Minibinder variants against a DUF192 domain-containing protein

The target was a DUF192 domain-containing protein from Microbacteriaceae.

Target sequence: MTRQPSPTAKDALLRAASGQGADMFDDGYALHPIARQAAIATPSHWADLFVVSVDADGWVELADLDGGSVRCWHYDDLRDLLAPGAPVAVHTLYGVLAAGDELLNVSLARG

Starting binder sequence: NRRRRRREVIKMAFDFVKRLKRLLRRGEFKKALKYYPFFLRIKRKLRKMPEVSEEQLELLEETERLLEEARRKEAQ

This is the structural model for those sequences.
């Protein structure tokens, strides 16, 4: 996984909302209420995906019907929530994973 | 490669549709109906794909009919 030193849309949103840096929520732990509301308000950015794999370290591999892949990270083990073949959605602008009734903060990686 | 991955995801999608149909035949309508919007979105994409067989298209249509029946029964 490669982390580029460039701002994400989520970082910009949280920075604008706080008036200062927003890195307190950048580590993938909690879904910030503002990011949650922004994702809900921008439905065109949800991508429908299927789970390819989930590991113990919070990594989830996802794929779409066009053969594209998305890799994302969450701070906690998701194997009790996600199984291979499960349908999910990812908000690609703000990094939110929707699985069943859960909305989770995720860091998106280039696939 | 992207073509091989596409075929793998199509298989996952139809495995999901078969599971959804099983829920509907068992009468687990509330569980199945949670996935109805997702099902409709993937059905729209799958119908346009040349890799999808006639039998698979029939499965999509049958599953949609069962979802509509479940929605009607849950509204009563």

All structures and binding effects described here were predicted, and none was measured.

In prediction, the M12V/M49S variant looked like a much worse binder than its parent, the starting design. In the binder's first helix, M12 had reached target F50, V52 and G85, whereas the shorter valine missed V52. In a binder loop, serine lost the contact M49 had made with target L65. Either loss of hydrophobic packing could have been responsible.

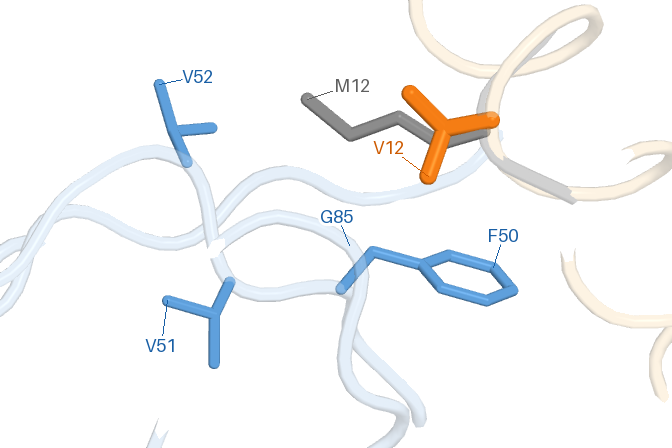
M12V near target F50, V52 and G85, with the old side chain gray, the new one orange and target residues blue. Each close-up shows one of several predicted models, with close polar atoms joined by dashes; only those that persist from model to model count as bonds in the text.

A13M/K45L made predicted binding much weaker. A13 had rested against target F50, and K45, in the second helix, against target L65. The variant could not be placed reliably on the target. Methionine may have crowded a space suited to alanine, but the replacements were not tested separately.

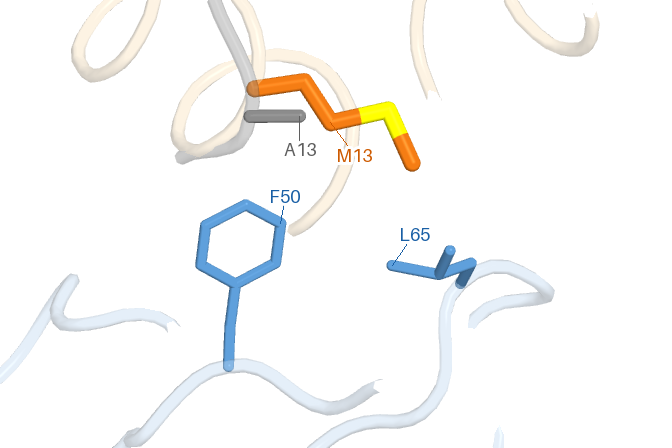
A13M with target F50 and L65.

With F38Y, the target was predicted to find the binder a tighter partner. In the second helix, F38 had touched target D48, F50 and P87. Tyrosine kept P87, shifted toward V88, A99 and G100, and hydrogen-bonded to the G100 backbone. Its hydroxyl probably added a polar anchor while the ring preserved packing. Binder R6 also gained a salt bridge to target D66, although binder K34 lost its bridge to D101. This variant became the parent.

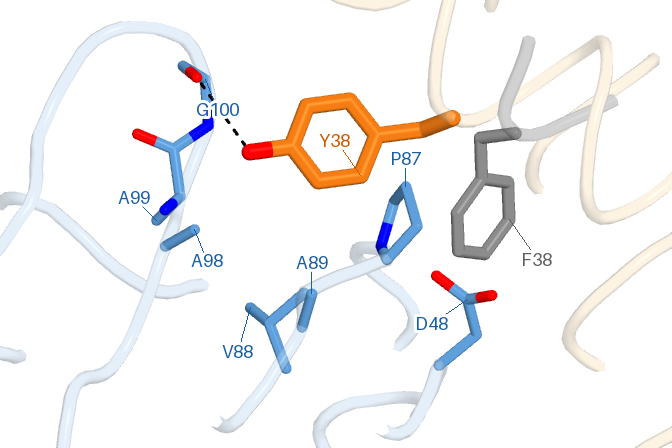
F38Y with target D48, P87, V88, A99 and G100.

On the prediction for R19I, binding was much weaker. R19, in the first helix, had only grazed target P84, and isoleucine made no lasting contact, so the local change explained little. Elsewhere, some contacts formed, but binder Y38 lost its hydrogen bond to target G100 and binder R6 its salt bridge to D66, suggesting a shifted fit.

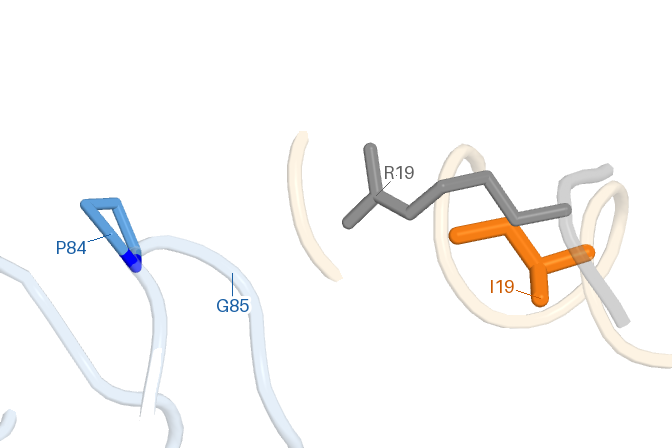
R19I with target P84 and G85.

The Y38E/I42F variant's modelled grip was far looser than the parent's, and no dependable bound arrangement emerged. Y38 had held the target's P87 and G100 region, while I42 had lain against target F50 and P87. Glutamate removed the ring and put negative charge near an acidic surface, and phenylalanine added bulk. Either might have disrupted the fit.

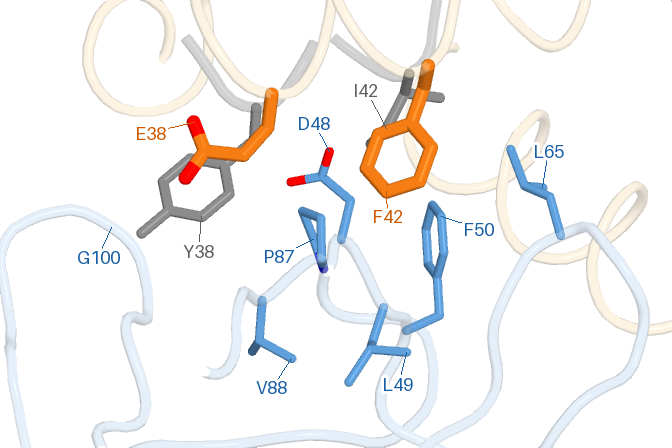
Y38E/I42F with target D48, F50, P87, V88 and G100.

The computed expectation was that F16T greatly weakened binding. F16, in the first helix, had packed against target P87, and with threonine the binder found no convincing position. Aromatic rings pack well against proline, and a small polar side chain probably could not cover the same surface.

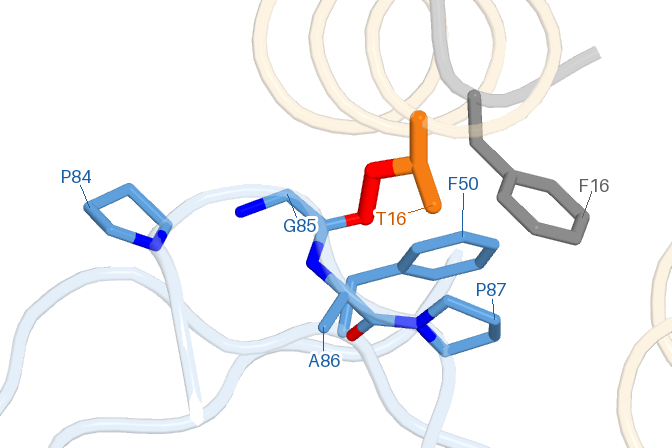
F16T with target F50, G85, A86 and P87.

The R2Y/R5I variant looked like a worse binder than the parent in the model. Both positions, early in the first helix, still touched target G67, but the hydrogen bond from R2 to the target D66 backbone disappeared. That loss, or the reduced positive charge beside an acidic loop, may have contributed.

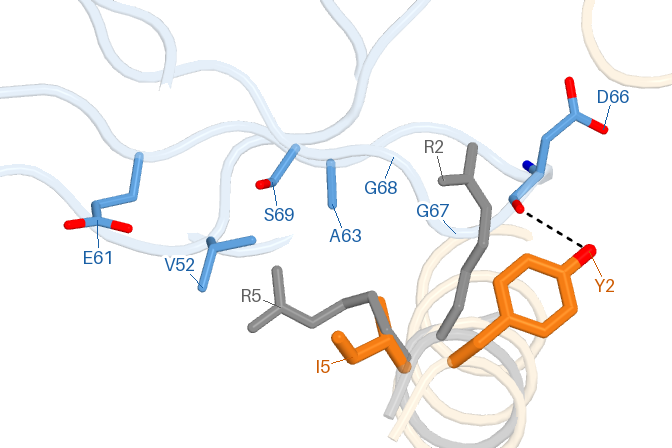
R2Y/R5I with target E61, A63, D66 and G67.

R2K/M12K made computed binding much weaker and left the binder's placement uncertain. R2 had contacted target D66 and G67, and M12 had covered target F50 and V52. A charged lysine on that hydrophobic patch seemed the likelier problem, although the milder replacement at position 2 could not be excluded.

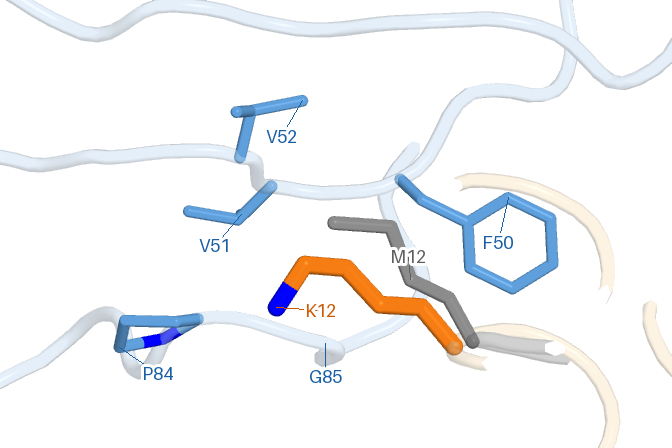
M12K with target F50, V52 and G85.

Once R6E was introduced, the modelled target found the binder a far looser partner. Glutamate still touched target D66 but replaced arginine's salt bridge with a probably repulsive pairing of like charges. Binder Y35 and Y38 also lost contact with target G100, and new polar contacts elsewhere evidently did not compensate.

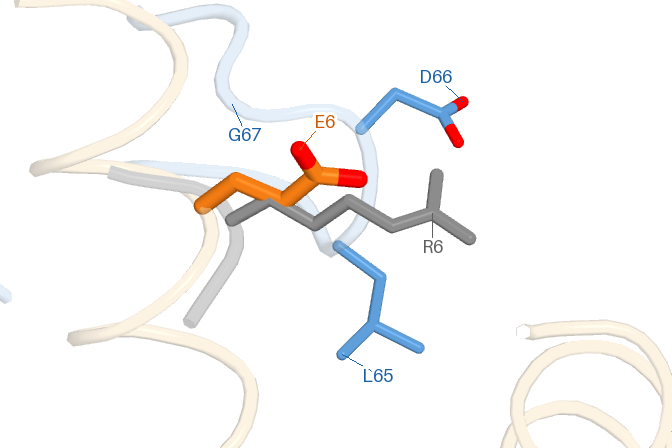
R6E with target L65, D66 and G67.

According to the prediction, R19S/R41H made binding much weaker, with no trustworthy complex. R19 had only brushed target P84, but R41, in the second helix, had formed a salt bridge with target D48. The shorter, mostly neutral histidine would be a poor substitute there, though position 19 had already proved sensitive on its own.

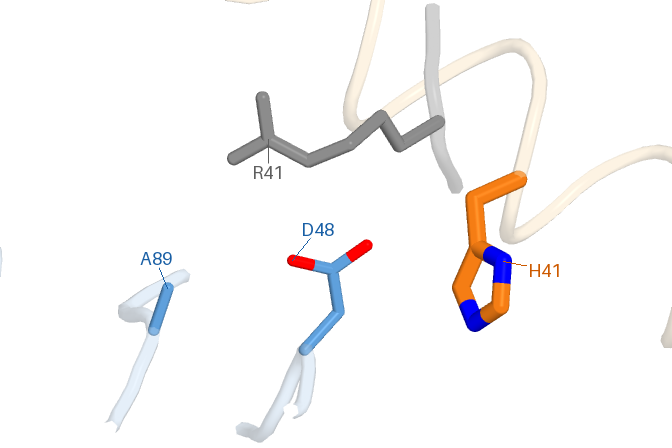
R41H with target D48 and A89.

The V9F/Y38F variant's predicted grip was much looser than before, and its docking was unresolved. V9, in the first helix, had nestled among target F50, A63, D64 and L65, while Y38 had hydrogen-bonded to target G100. Since the starting design had bound in the model with F38, crowding at position 9 was a plausible cause beyond the lost hydroxyl.

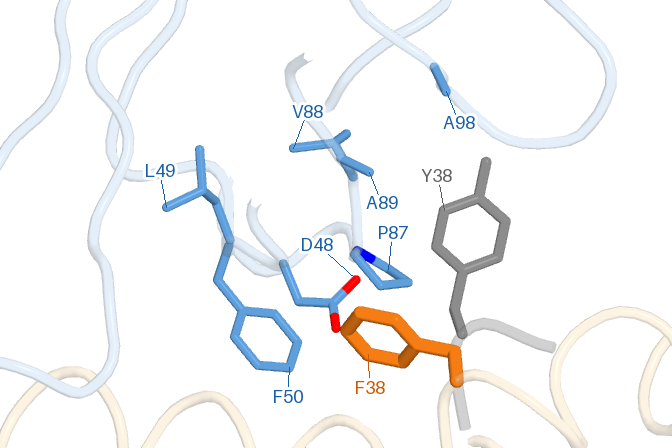
Y38F with target D48, F50, P87, V88 and A98.

I42V was expected to weaken binding greatly. Valine kept isoleucine's contact with target F50 but lost P87. Binder V9 also left F50, and binder R6 separated from target D66, while binder Y38 gained a hydrogen bond to the target L49 backbone. The interface appeared to rearrange, but these contacts did not clearly explain so large an effect.

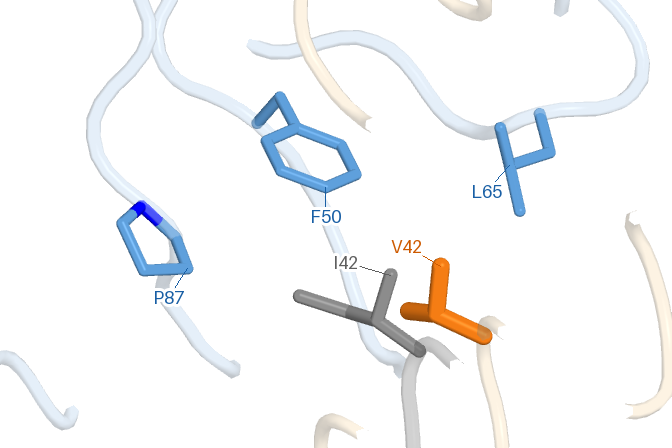
I42V with target F50, L65 and P87.

The I10F/K34I variant looked like a better binder than the parent in prediction. Position 10 only skimmed target L65 before and after, and isoleucine at position 34, in the second helix, touched target G100 and D101 as lysine had. The gains lay elsewhere: binder R5 packed against target A63, binder R19 hydrogen-bonded to the G85 backbone, and binder K45 formed a salt bridge with D48. The helices may have settled more favorably, but neither replacement could be credited alone. This variant became the parent, retaining F38Y.

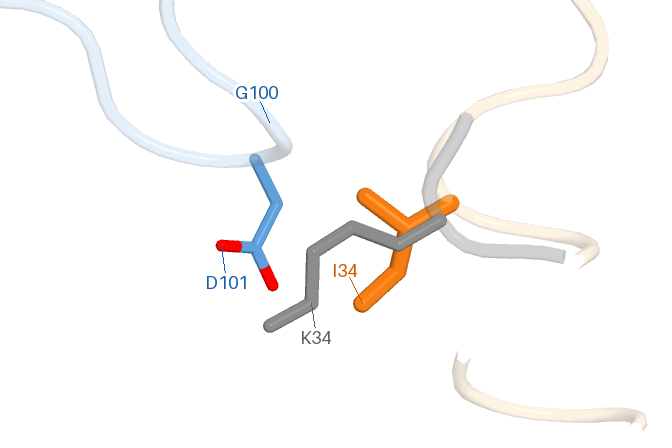
K34I with target G100 and D101.

R5L/R6M made predicted binding essentially no different. R5 had packed along target V52, A63 and G67, with a salt bridge to E61 and a hydrogen bond to S69. R6 had bonded to target D66 and the L65 backbone. Leucine kept only A63, and methionine lay against D66 and G67. Nonpolar packing may have offset the lost polar bonds. The parent was kept.

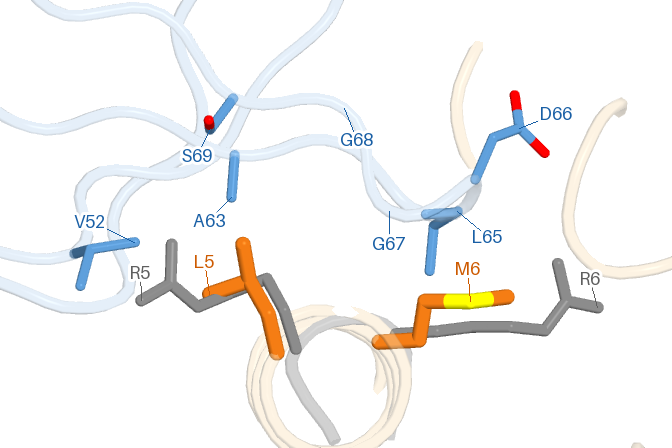
R5L/R6M with target V52, A63, L65, D66, G67 and S69.

Given R5A/F16I, the target was predicted to find a much looser partner, with no well-defined binding position. Alanine removed the side chain that had reached target E61 and S69, and isoleucine removed the ring against target P87. The earlier F16T result pointed toward the missing ring, although this pair did not isolate it.

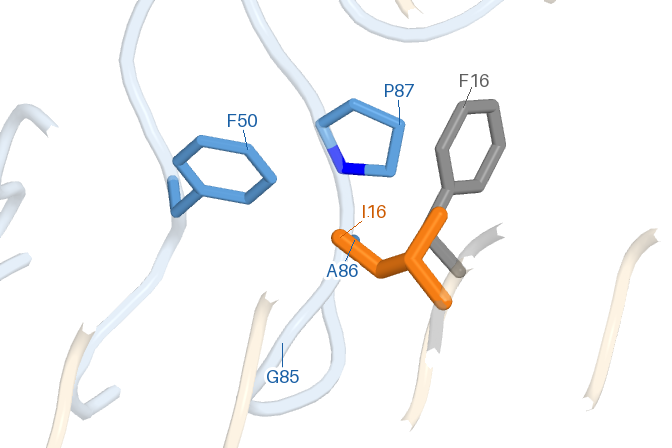
F16I with target F50, G85, A86 and P87.

On this variant's prediction, I42A left binding about the same. Alanine touched target F50, as isoleucine had, and also P87. Binder F16 gained packing against target A83, G85 and A86, while binder V9 lost A63 and D64 and binder R6 lost its salt bridge to D66. These shifts may have balanced out. Valine had fared badly in an earlier parent, so size alone did not explain this position. I42A was not carried forward.

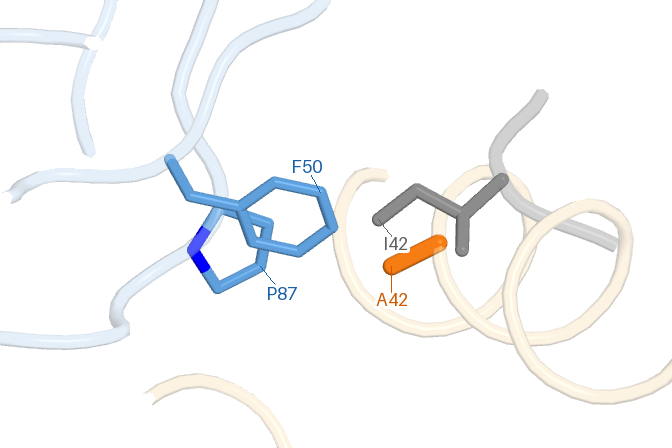
I42A with target F50 and P87.

The best design was I10F/K34I/F38Y, which was predicted to bind far better than the starting design and had a confidently modelled interface.

Final binder sequence: NRRRRRREVFKMAFDFVKRLKRLLRRGEFKKALIYYPYFLRIKRKLRKMPEVSEEQLELLEETERLLEEARRKEAQ

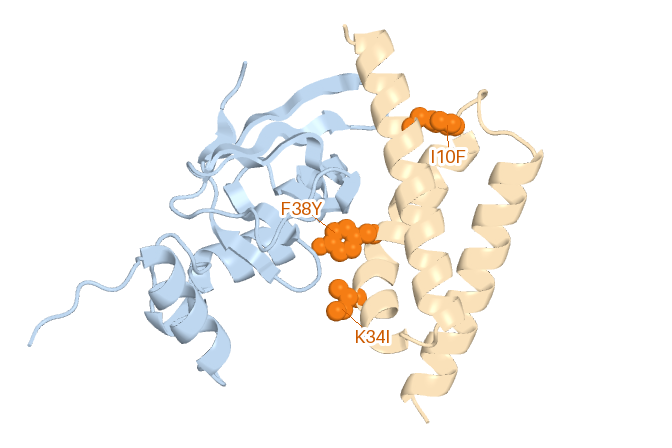
The final complex, with the target pale blue, the binder pale orange and side chains that differ from the start shown as orange spheres.

Overall, the predictions favored a hydrophobic center over target F50, V52, L65 and P87. Binder V9 and A13 supplied compact side chains, M12 a longer flexible one and F16 an aromatic ring, with I42, L46 and M49 completing the packing. Tyrosine was preferred at binder position 38, where it could both pack against target P87 and bond to the backbone around G100. F10 and I34 were favored as a pair.

Around that center, the predictions favored positive binder residues facing target acids: R41 and K45 at D48, and R2 and R6 near D66. Binder positions 5 and 6 nevertheless tolerated leucine and methionine together, whereas R19 was best retained despite its sparse contacts. The replacements most clearly disfavored were glutamate at 6, threonine at 16, isoleucine at 19 and valine at 42. Paired replacements also suggested avoiding bulk at 9 and 13, charge or shortening at 12, and an acid at 38.